Side-chain swaps in a minibinder against a DUF4102 domain protein

The target is a DUF4102 domain-containing protein from Gammaproteobacteria, possibly just one domain of it: MSGTYTLKADPLKHRDEDTGYRIGWKYKYKFERGALDGEMTYGEARKKAAELQAKEPEKVFFPEIIRE

The starting binder has 94 residues: SNIAKKDLGDFYDFIGLMADLQNTFRMIVKNKKAKGASLKELEDVGKQAIAMMEKALKRFLAKVSPSSHAAFTRTKNMHAAQIPIVLREVLAEN

Structure prediction before any mutation:
């Protein structure tokens, strides 16, 4: 170990440096949903989702954990 | 009995998806009712929502442990049962 262990009080809290995220999306008024290609950190996904949201108001974009 | 530990992440994802489909259904029928959609049209949206919940259930059951299947199925059934209730609530609003 490289040093002291840092405790996180909220295990559900996402840090910007956490890896394994992609951009998820869904339509507001249709049943269509999906994800964009690429893996990034939570912070990168959060910023990219906000940029996309401004361009496509009929969709919702969000960071999404990649699972098998 | 319950949910295998390895399936907990998928189960929470599934709960979120079921809740999201139910909420998206509510948004669609509110919007279509405001635009004068017929009762038949709104009921058809409900059938679509339930069909999507079934399709999602099949997808998750294919990748999770058999011991977890009952929990996923129960969750889908709970949300699917809400679809006609949500429709009645939306139709009752003025």
């Amino acid at each position: 170990m490289s040093g002291t262990y840092t405790l996180k009080a909220d295990p559900l809290k996402h840090r910007d440096e956490d890896t394994g995220y992609r951009i998820g999306w869904k339509y507001k008024y249709k049943f269509e949903r999906g994800a964009l290609d690429g893996e990034m950190t939570y912070g990168e996904a959060r910023k990219k989702a906000a940029e996309l949201q401004a361009k496509e108001p009929e969709k919702v974009f969000f960071p999404e954990i990649i699972r098998e | 009995s319950n949910i295998a530990k390895k399936d907990l992440g998928d189960f929470y994802d599934f709960i979120g998806l079921m809740a999201d489909l139910q909420n998206t259904f509510r948004m669609i029928v509110k919007n279509k009712k405001a635009k004068g959609a017929s009762l038949k049209e709104l009921e058809d949206v409900g059938k679509q929502a339930i069909a999507m919940m079934e399709k999602a259930l099949k997808r998750f059951l294919a990748k999770v442990s058999p011991s977890s299947h009952a929990a996923f199925t129960r969750t889908k059934n709970m949300h699917a049962a809400q679809i006609p209730i949500v429709l009645r609530e939306v139709l009752a609003e003025n």

The site comprises target Lys26 and Arg33, in strands, and loop residues including Tyr29, Lys30, Phe31 and Arg67. Helix 1 of the binder runs across it, and helix 2 also meets target Phe31. Every structure and outcome here is computed, and none is measured. Each design is compared with the parent, meaning the best design so far.

(1) The first design puts tryptophan in place of Met27, a helix 1 residue resting against target Tyr29. The swap is predicted to leave the binder holding the target less tightly. No reliable pose emerges, so the cause is uncertain, though a rigid indole may fit poorly where flexible methionine can adapt. Met27 stays.

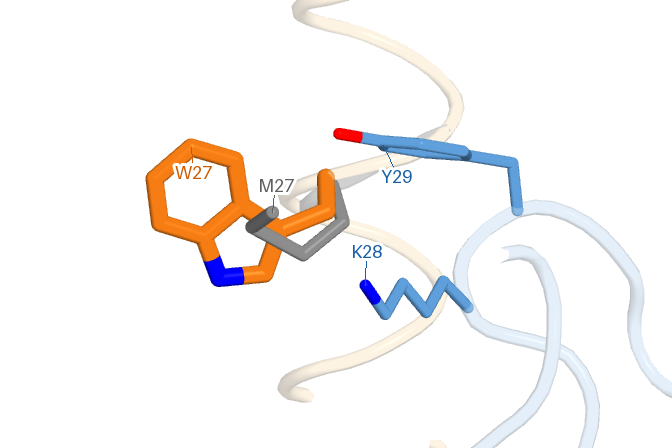
Tryptophan (orange) in place of binder Met27 (gray), with the variant laid onto the parent's pose and target Lys28 and Tyr29 in blue. Here and below, any dashes link polar atoms that lie close in one sampled model; the text goes by what most predictions agree on, which may be fewer bonds.

(2) Asparagine goes in place of Asp13, which lies against target Arg67 from helix 1 and forms a salt bridge with it. Should the binder carry this swap, its computed affinity falls. The variant cannot be placed on the target with confidence. Asparagine keeps aspartate's shape without its charge, which suggests that the charge matters. Asp13 is retained.

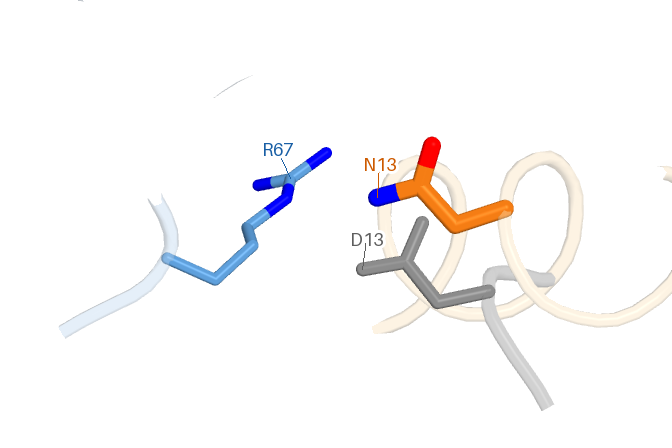
Asparagine in place of binder Asp13, with target Arg67.

(3) Next comes arginine in place of Asp10, a helix 1 residue that only grazes target Arg67. For this swap, predicted binding is higher. Arg10 lies along target Arg67 and hydrogen-bonds to the backbone of target Glu68, so the gain plausibly comes from longer reach and from donor groups that aspartate lacks. This design becomes the parent.

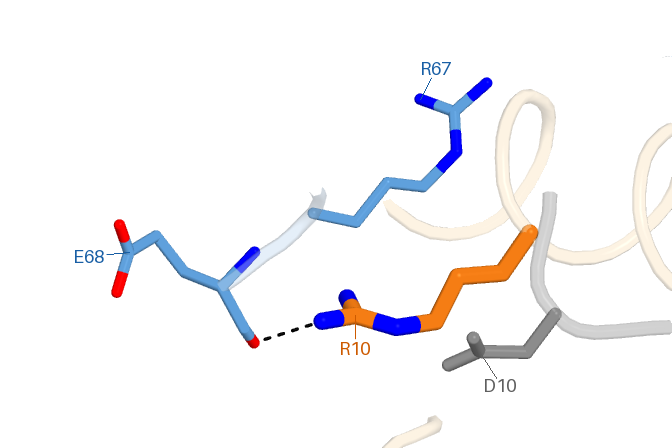
Arginine in place of binder Asp10, with target Arg67 and Glu68.

(4) Isoleucine stands in place of Phe25, whose ring meets target Phe31 from helix 1. The variant is modelled as a worse binder than the parent. Ile25 still touches target Phe31, but a smaller, branched side chain probably matches that ring less well than another aromatic ring does. Phe25 stays.

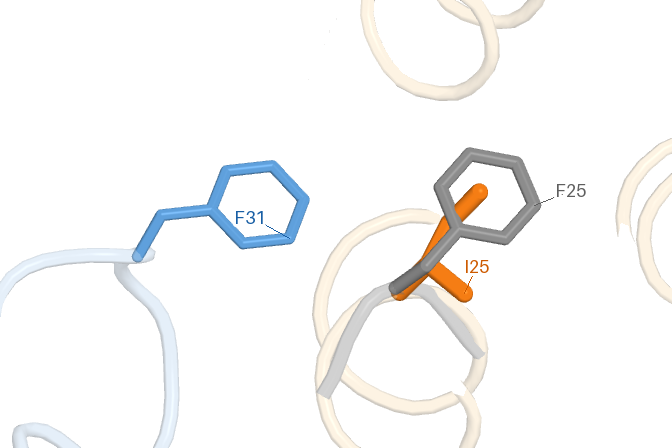
Isoleucine in place of binder Phe25, with target Phe31.

(5) This design has tryptophan in place of Gly9, which brushes target Arg67 from helix 1. In silico, the swap should leave affinity about the same. Trp9 settles against target Arg67 while binder Arg10 and Asp13 lose their packing on it, so the new contact seems merely to replace old ones. The parent is unchanged.

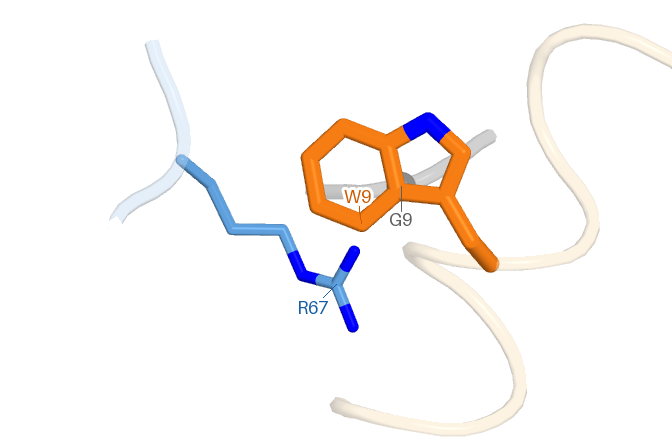
Tryptophan in place of binder Gly9, with target Arg67.

(6) Tryptophan now goes in place of Asp13, the binder's salt-bridge partner for target Arg67. We would expect weaker binding than the parent's. The indole contacts target Arg67, but the salt bridge is gone and binder Arg10 no longer packs there. Added surface apparently cannot substitute for the charge pair, and the swap is dropped.

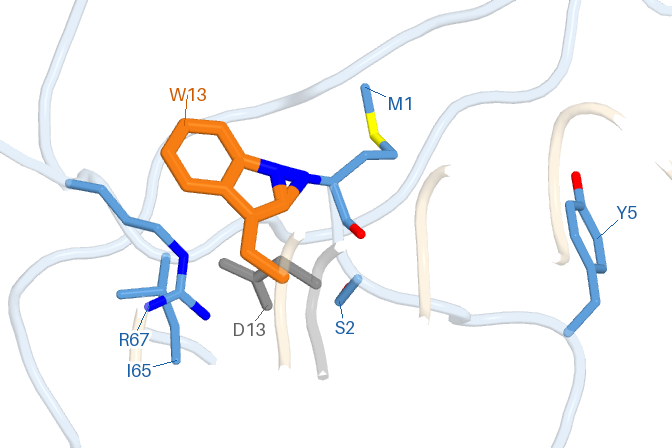
Tryptophan in place of binder Asp13, with target residues including Tyr5, Ile65 and Arg67.

(7) Threonine is put in place of Tyr12, a helix 1 residue with no consistent target contact. The prediction leaves the binder holding on about as tightly. Thr12 makes no lasting contact either, which probably explains the tolerance. Binder Arg10 loses its packing against target Arg67 at no evident cost. The parent stands.

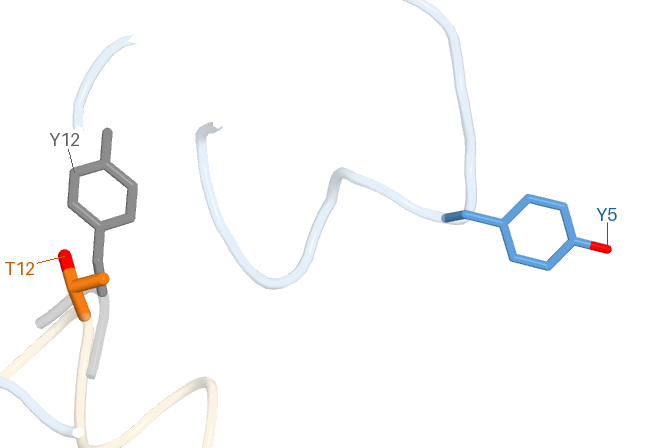
Threonine in place of binder Tyr12, with target Tyr5.

(8) Leucine goes in place of Asp20, which sits against target Lys26 from helix 1 and forms salt bridges with target Lys26 and Arg33. Should the binder carry this swap, its predicted affinity falls steeply. There is no dependable pose to inspect, but leucine cannot pair with either positive charge, and that is the likely cause. Asp20 stays.

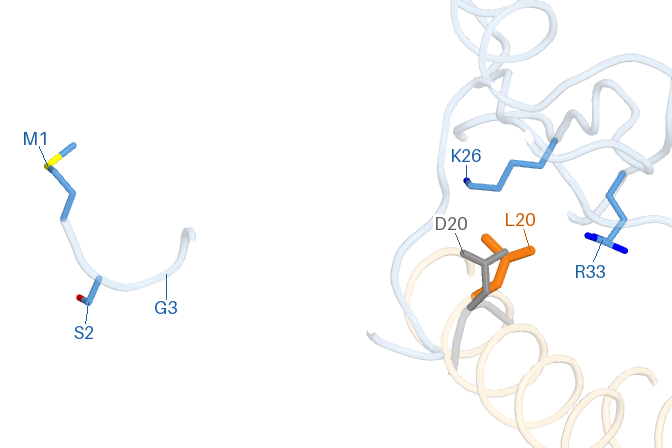
Leucine in place of binder Asp20, with target residues including Lys26 and Arg33.

(9) This design has isoleucine in place of Asn31, a helix 1 residue touching target Tyr29. For this swap, computed binding is roughly steady. Ile31 meets the same tyrosine, so greater hydrophobicity alone seems to add little here. The swap is not carried forward.

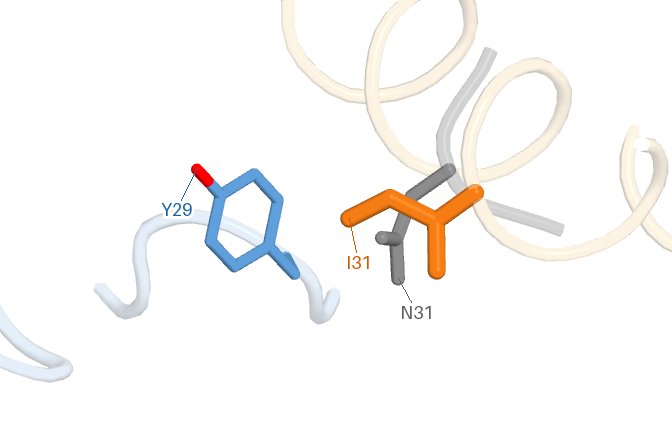
Isoleucine in place of binder Asn31, with target Tyr29.

(10) At the same binder position, beside target Tyr29, lysine goes in place of Asn31. The variant is predicted to be a better binder than the parent. Lys31 also rests on target Tyr29, so the contacts alone do not explain the gain. A long chain ending in a positive charge may suit the aromatic ring in a way that neither asparagine nor isoleucine does. This design, with Arg10 and Lys31, becomes the parent.

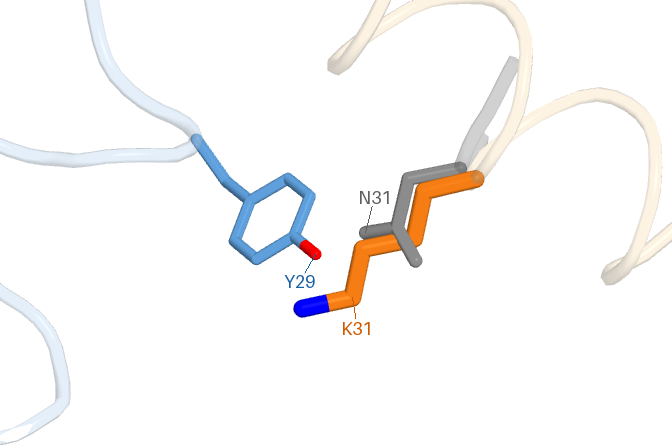
Lysine in place of binder Asn31, with target Tyr29.

(11) Arginine stands in place of the binder's Lys30, a helix 1 residue without a persistent partner on the target. In silico, this should not appreciably alter affinity. Arg30 finds no regular partner either, and keeping the charge at such a position presumably changes little. The parent keeps its lysine.

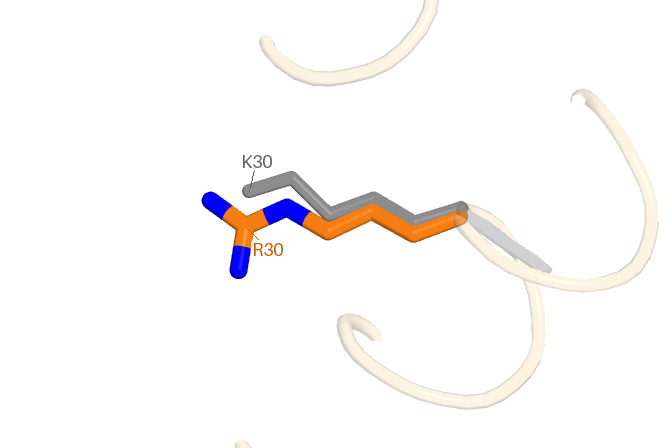
Arginine in place of binder Lys30, with no target residue near enough to draw.

(12) On helix 2, alanine goes in place of Met52, which contacts target Phe31. We would expect stronger binding than the parent's. Ala52 still touches that ring, and binder Leu21 now joins it. Binder Thr24 gains a hydrogen bond to target Arg33, while binder Leu17 loses contact with that arginine. Removing bulk may let target Phe31 seat better between the helices. This design becomes the parent.

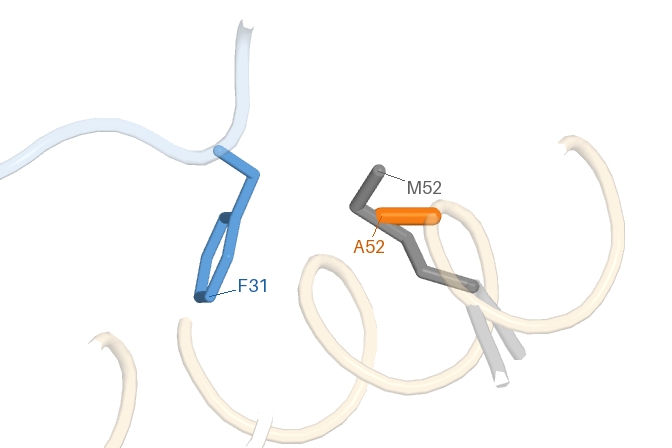
Alanine in place of binder Met52, with target Phe31.

(13) Tyrosine is put in place of Asp13, which still bridges from the binder to target Arg67. The swap is predicted to leave the binder holding on far less tightly. Tyr13 only skims target Glu64 and Arg67. Target Arg67 loses its hydrogen bond with the binder's Gly9 backbone and its packing with binder Arg10, and binder Ile28 parts from target Lys30. Losing the salt bridge may loosen these other contacts. Asp13 stays.

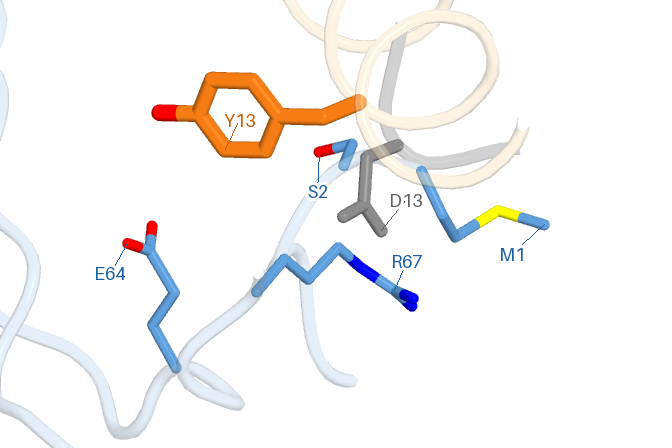
Tyrosine in place of binder Asp13, with target Met1, Ser2, Glu64 and Arg67.

(14) This design has tyrosine in place of Ala49, a helix 2 residue lying against target Phe31. Should the binder carry it, modelled affinity falls. Tyr49 keeps that contact, and binder Asp13 adds packing on target Arg67, so the contacts do not account for the decline. The large ring may crowd the space around target Phe31. Ala49 is retained.

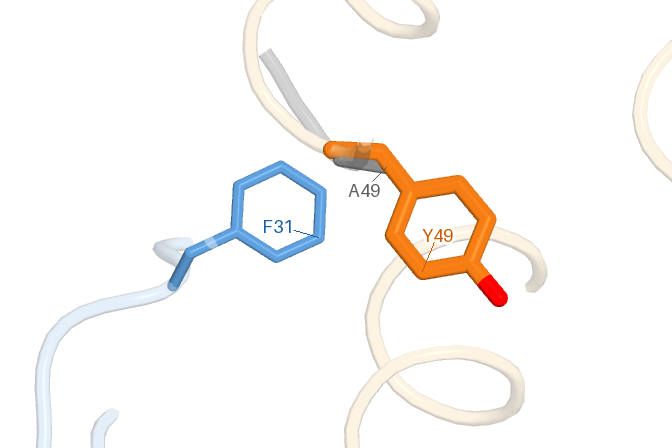
Tyrosine in place of binder Ala49, with target Phe31 and the parent laid onto the variant's pose.

(15) Isoleucine again goes in place of Phe25, a binder neighbor of target Phe31, this time in the parent carrying Lys31 and Ala52. For this swap, predicted binding is much lower. Ile25 still reaches the ring, but target Arg33 loses its hydrogen bond to binder Thr24 and regains contact with binder Leu17. This partly reverses the rearrangement of design 12, which may explain why the penalty exceeds that of design 4. Phe25 stays.

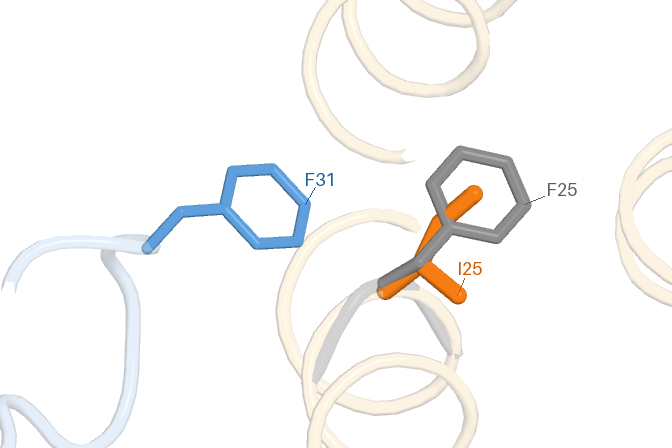
Isoleucine in place of binder Phe25, beside target Phe31.

(16) Serine stands in place of Thr24, a helix 1 residue that touches target Phe31 and hydrogen-bonds to target Arg33. The variant is computed to be a worse binder than the parent. Ser24 preserves both interactions, leaving the cause unclear. Threonine's methyl group may tighten the packing or help orient the hydroxyl. The parent keeps Thr24.

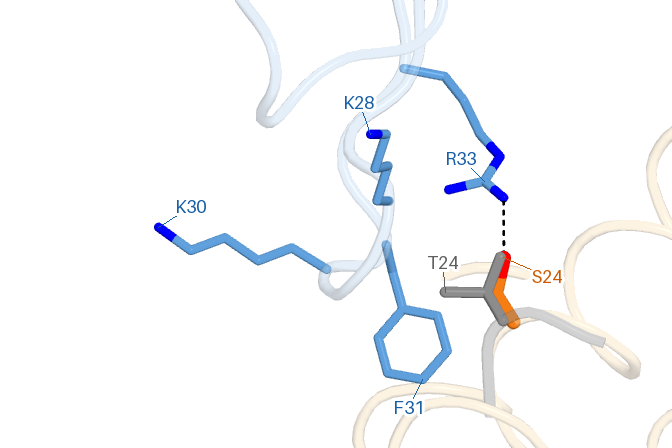
Serine in place of binder Thr24, with target Lys28, Lys30, Phe31 and Arg33.

(17) Tyrosine goes in place of Phe25, the binder ring adjoining target Phe31. In silico, affinity should be about unchanged. Tyr25 maintains the contact, although binder Ile28 no longer meets target Lys30. Taken with the isoleucine designs, this suggests that the position needs an aromatic ring and tolerates an added hydroxyl. The parent stands.

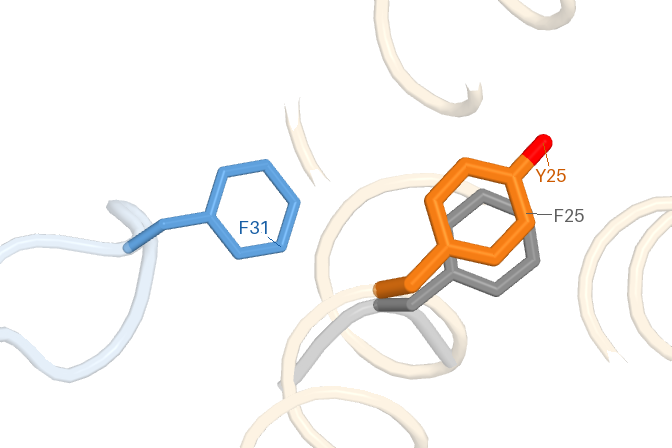
Tyrosine in place of binder Phe25, with target Phe31.

(18) This design puts tryptophan in place of Asp20, the binder's charge partner for target Lys26 and Arg33. We would expect far weaker binding than the parent's. The pose shifts, and Trp20 lies against target Lys26, Phe31 and Arg33 without the salt bridges. Binder Asp13 and Leu17 gain packing, but binder Thr24 loses its hydrogen bond and binder Ala52 leaves target Phe31. As with leucine, nonpolar bulk seems a poor exchange for negative charge. Asp20 stays.

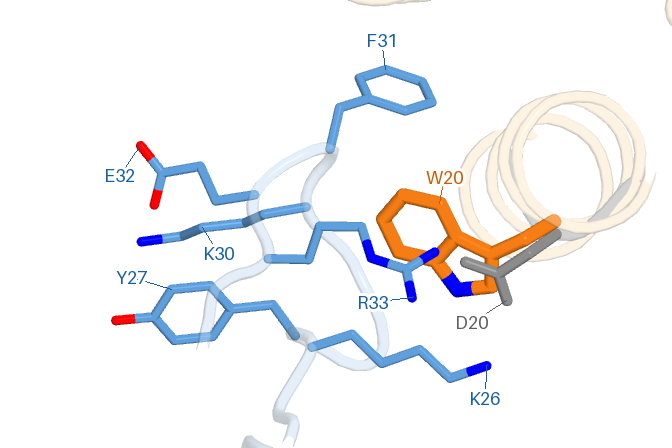
Tryptophan in place of binder Asp20, with target residues including Lys26, Phe31 and Arg33.

(19) Histidine goes in place of Asp13, the binder residue paired with target Arg67. The prediction leaves the binder holding the target less tightly. His13 touches that arginine without a salt bridge. The hydrogen bond from the binder's Gly9 backbone is lost, as is the contact of binder Ile28 with target Lys30. The missing negative charge is again the probable cause, and the swap is dropped.

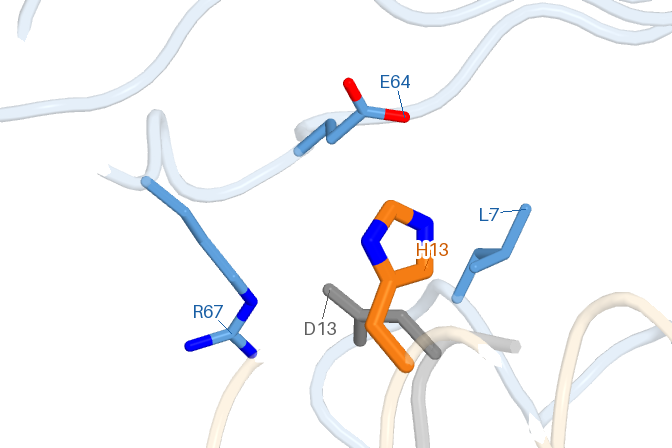
Histidine in place of binder Asp13, with target Leu7, Glu64 and Arg67.

The best design overall is design 12, with arginine in place of Asp10, lysine in place of Asn31 and alanine in place of Met52. Its interface is modelled with confidence, and it is predicted to bind far better than the starting binder. Its sequence is: SNIAKKDLGRFYDFIGLMADLQNTFRMIVKKKKAKGASLKELEDVGKQAIAAMEKALKRFLAKVSPSSHAAFTRTKNMHAAQIPIVLREVLAEN

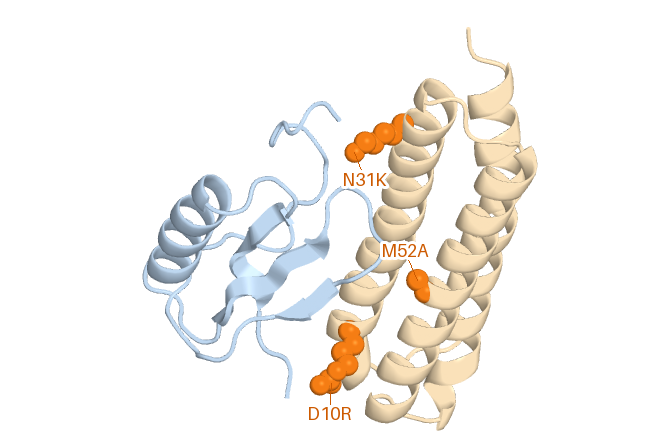
The final complex, with the target pale blue, the binder pale orange and the side chains that differ from the start as orange spheres.

Against this target, the predictions favor a binder that fits closely around target Phe31 and answers the charges nearby. Binder Leu21, Thr24, Phe25 and Ile28 meet that ring from helix 1, and Val45, Gln48, Ala49 and Ala52 from helix 2. Position 25 prefers an aromatic ring, position 24 prefers threonine to serine, and positions 49 and 52 do better with alanine than with the larger residues compared. Beside target Tyr29, the favored binder residues are methionine at 27 and lysine at 31.

For the charged groups, the predictions favor binder Asp20 against target Lys26 and Arg33, and binder Asp13 against target Arg67. They also favor binder Arg10, which in the final model lies on target Arg67 and, like binder Lys63, forms a salt bridge with target Glu68. The swaps at binder positions 9, 12 and 30 make little difference. The changes to avoid are large rings at 27 or 49, loss of the ring at 25 and, above all, loss of the negative charge at 13 or 20, where every replacement tried lowers predicted binding.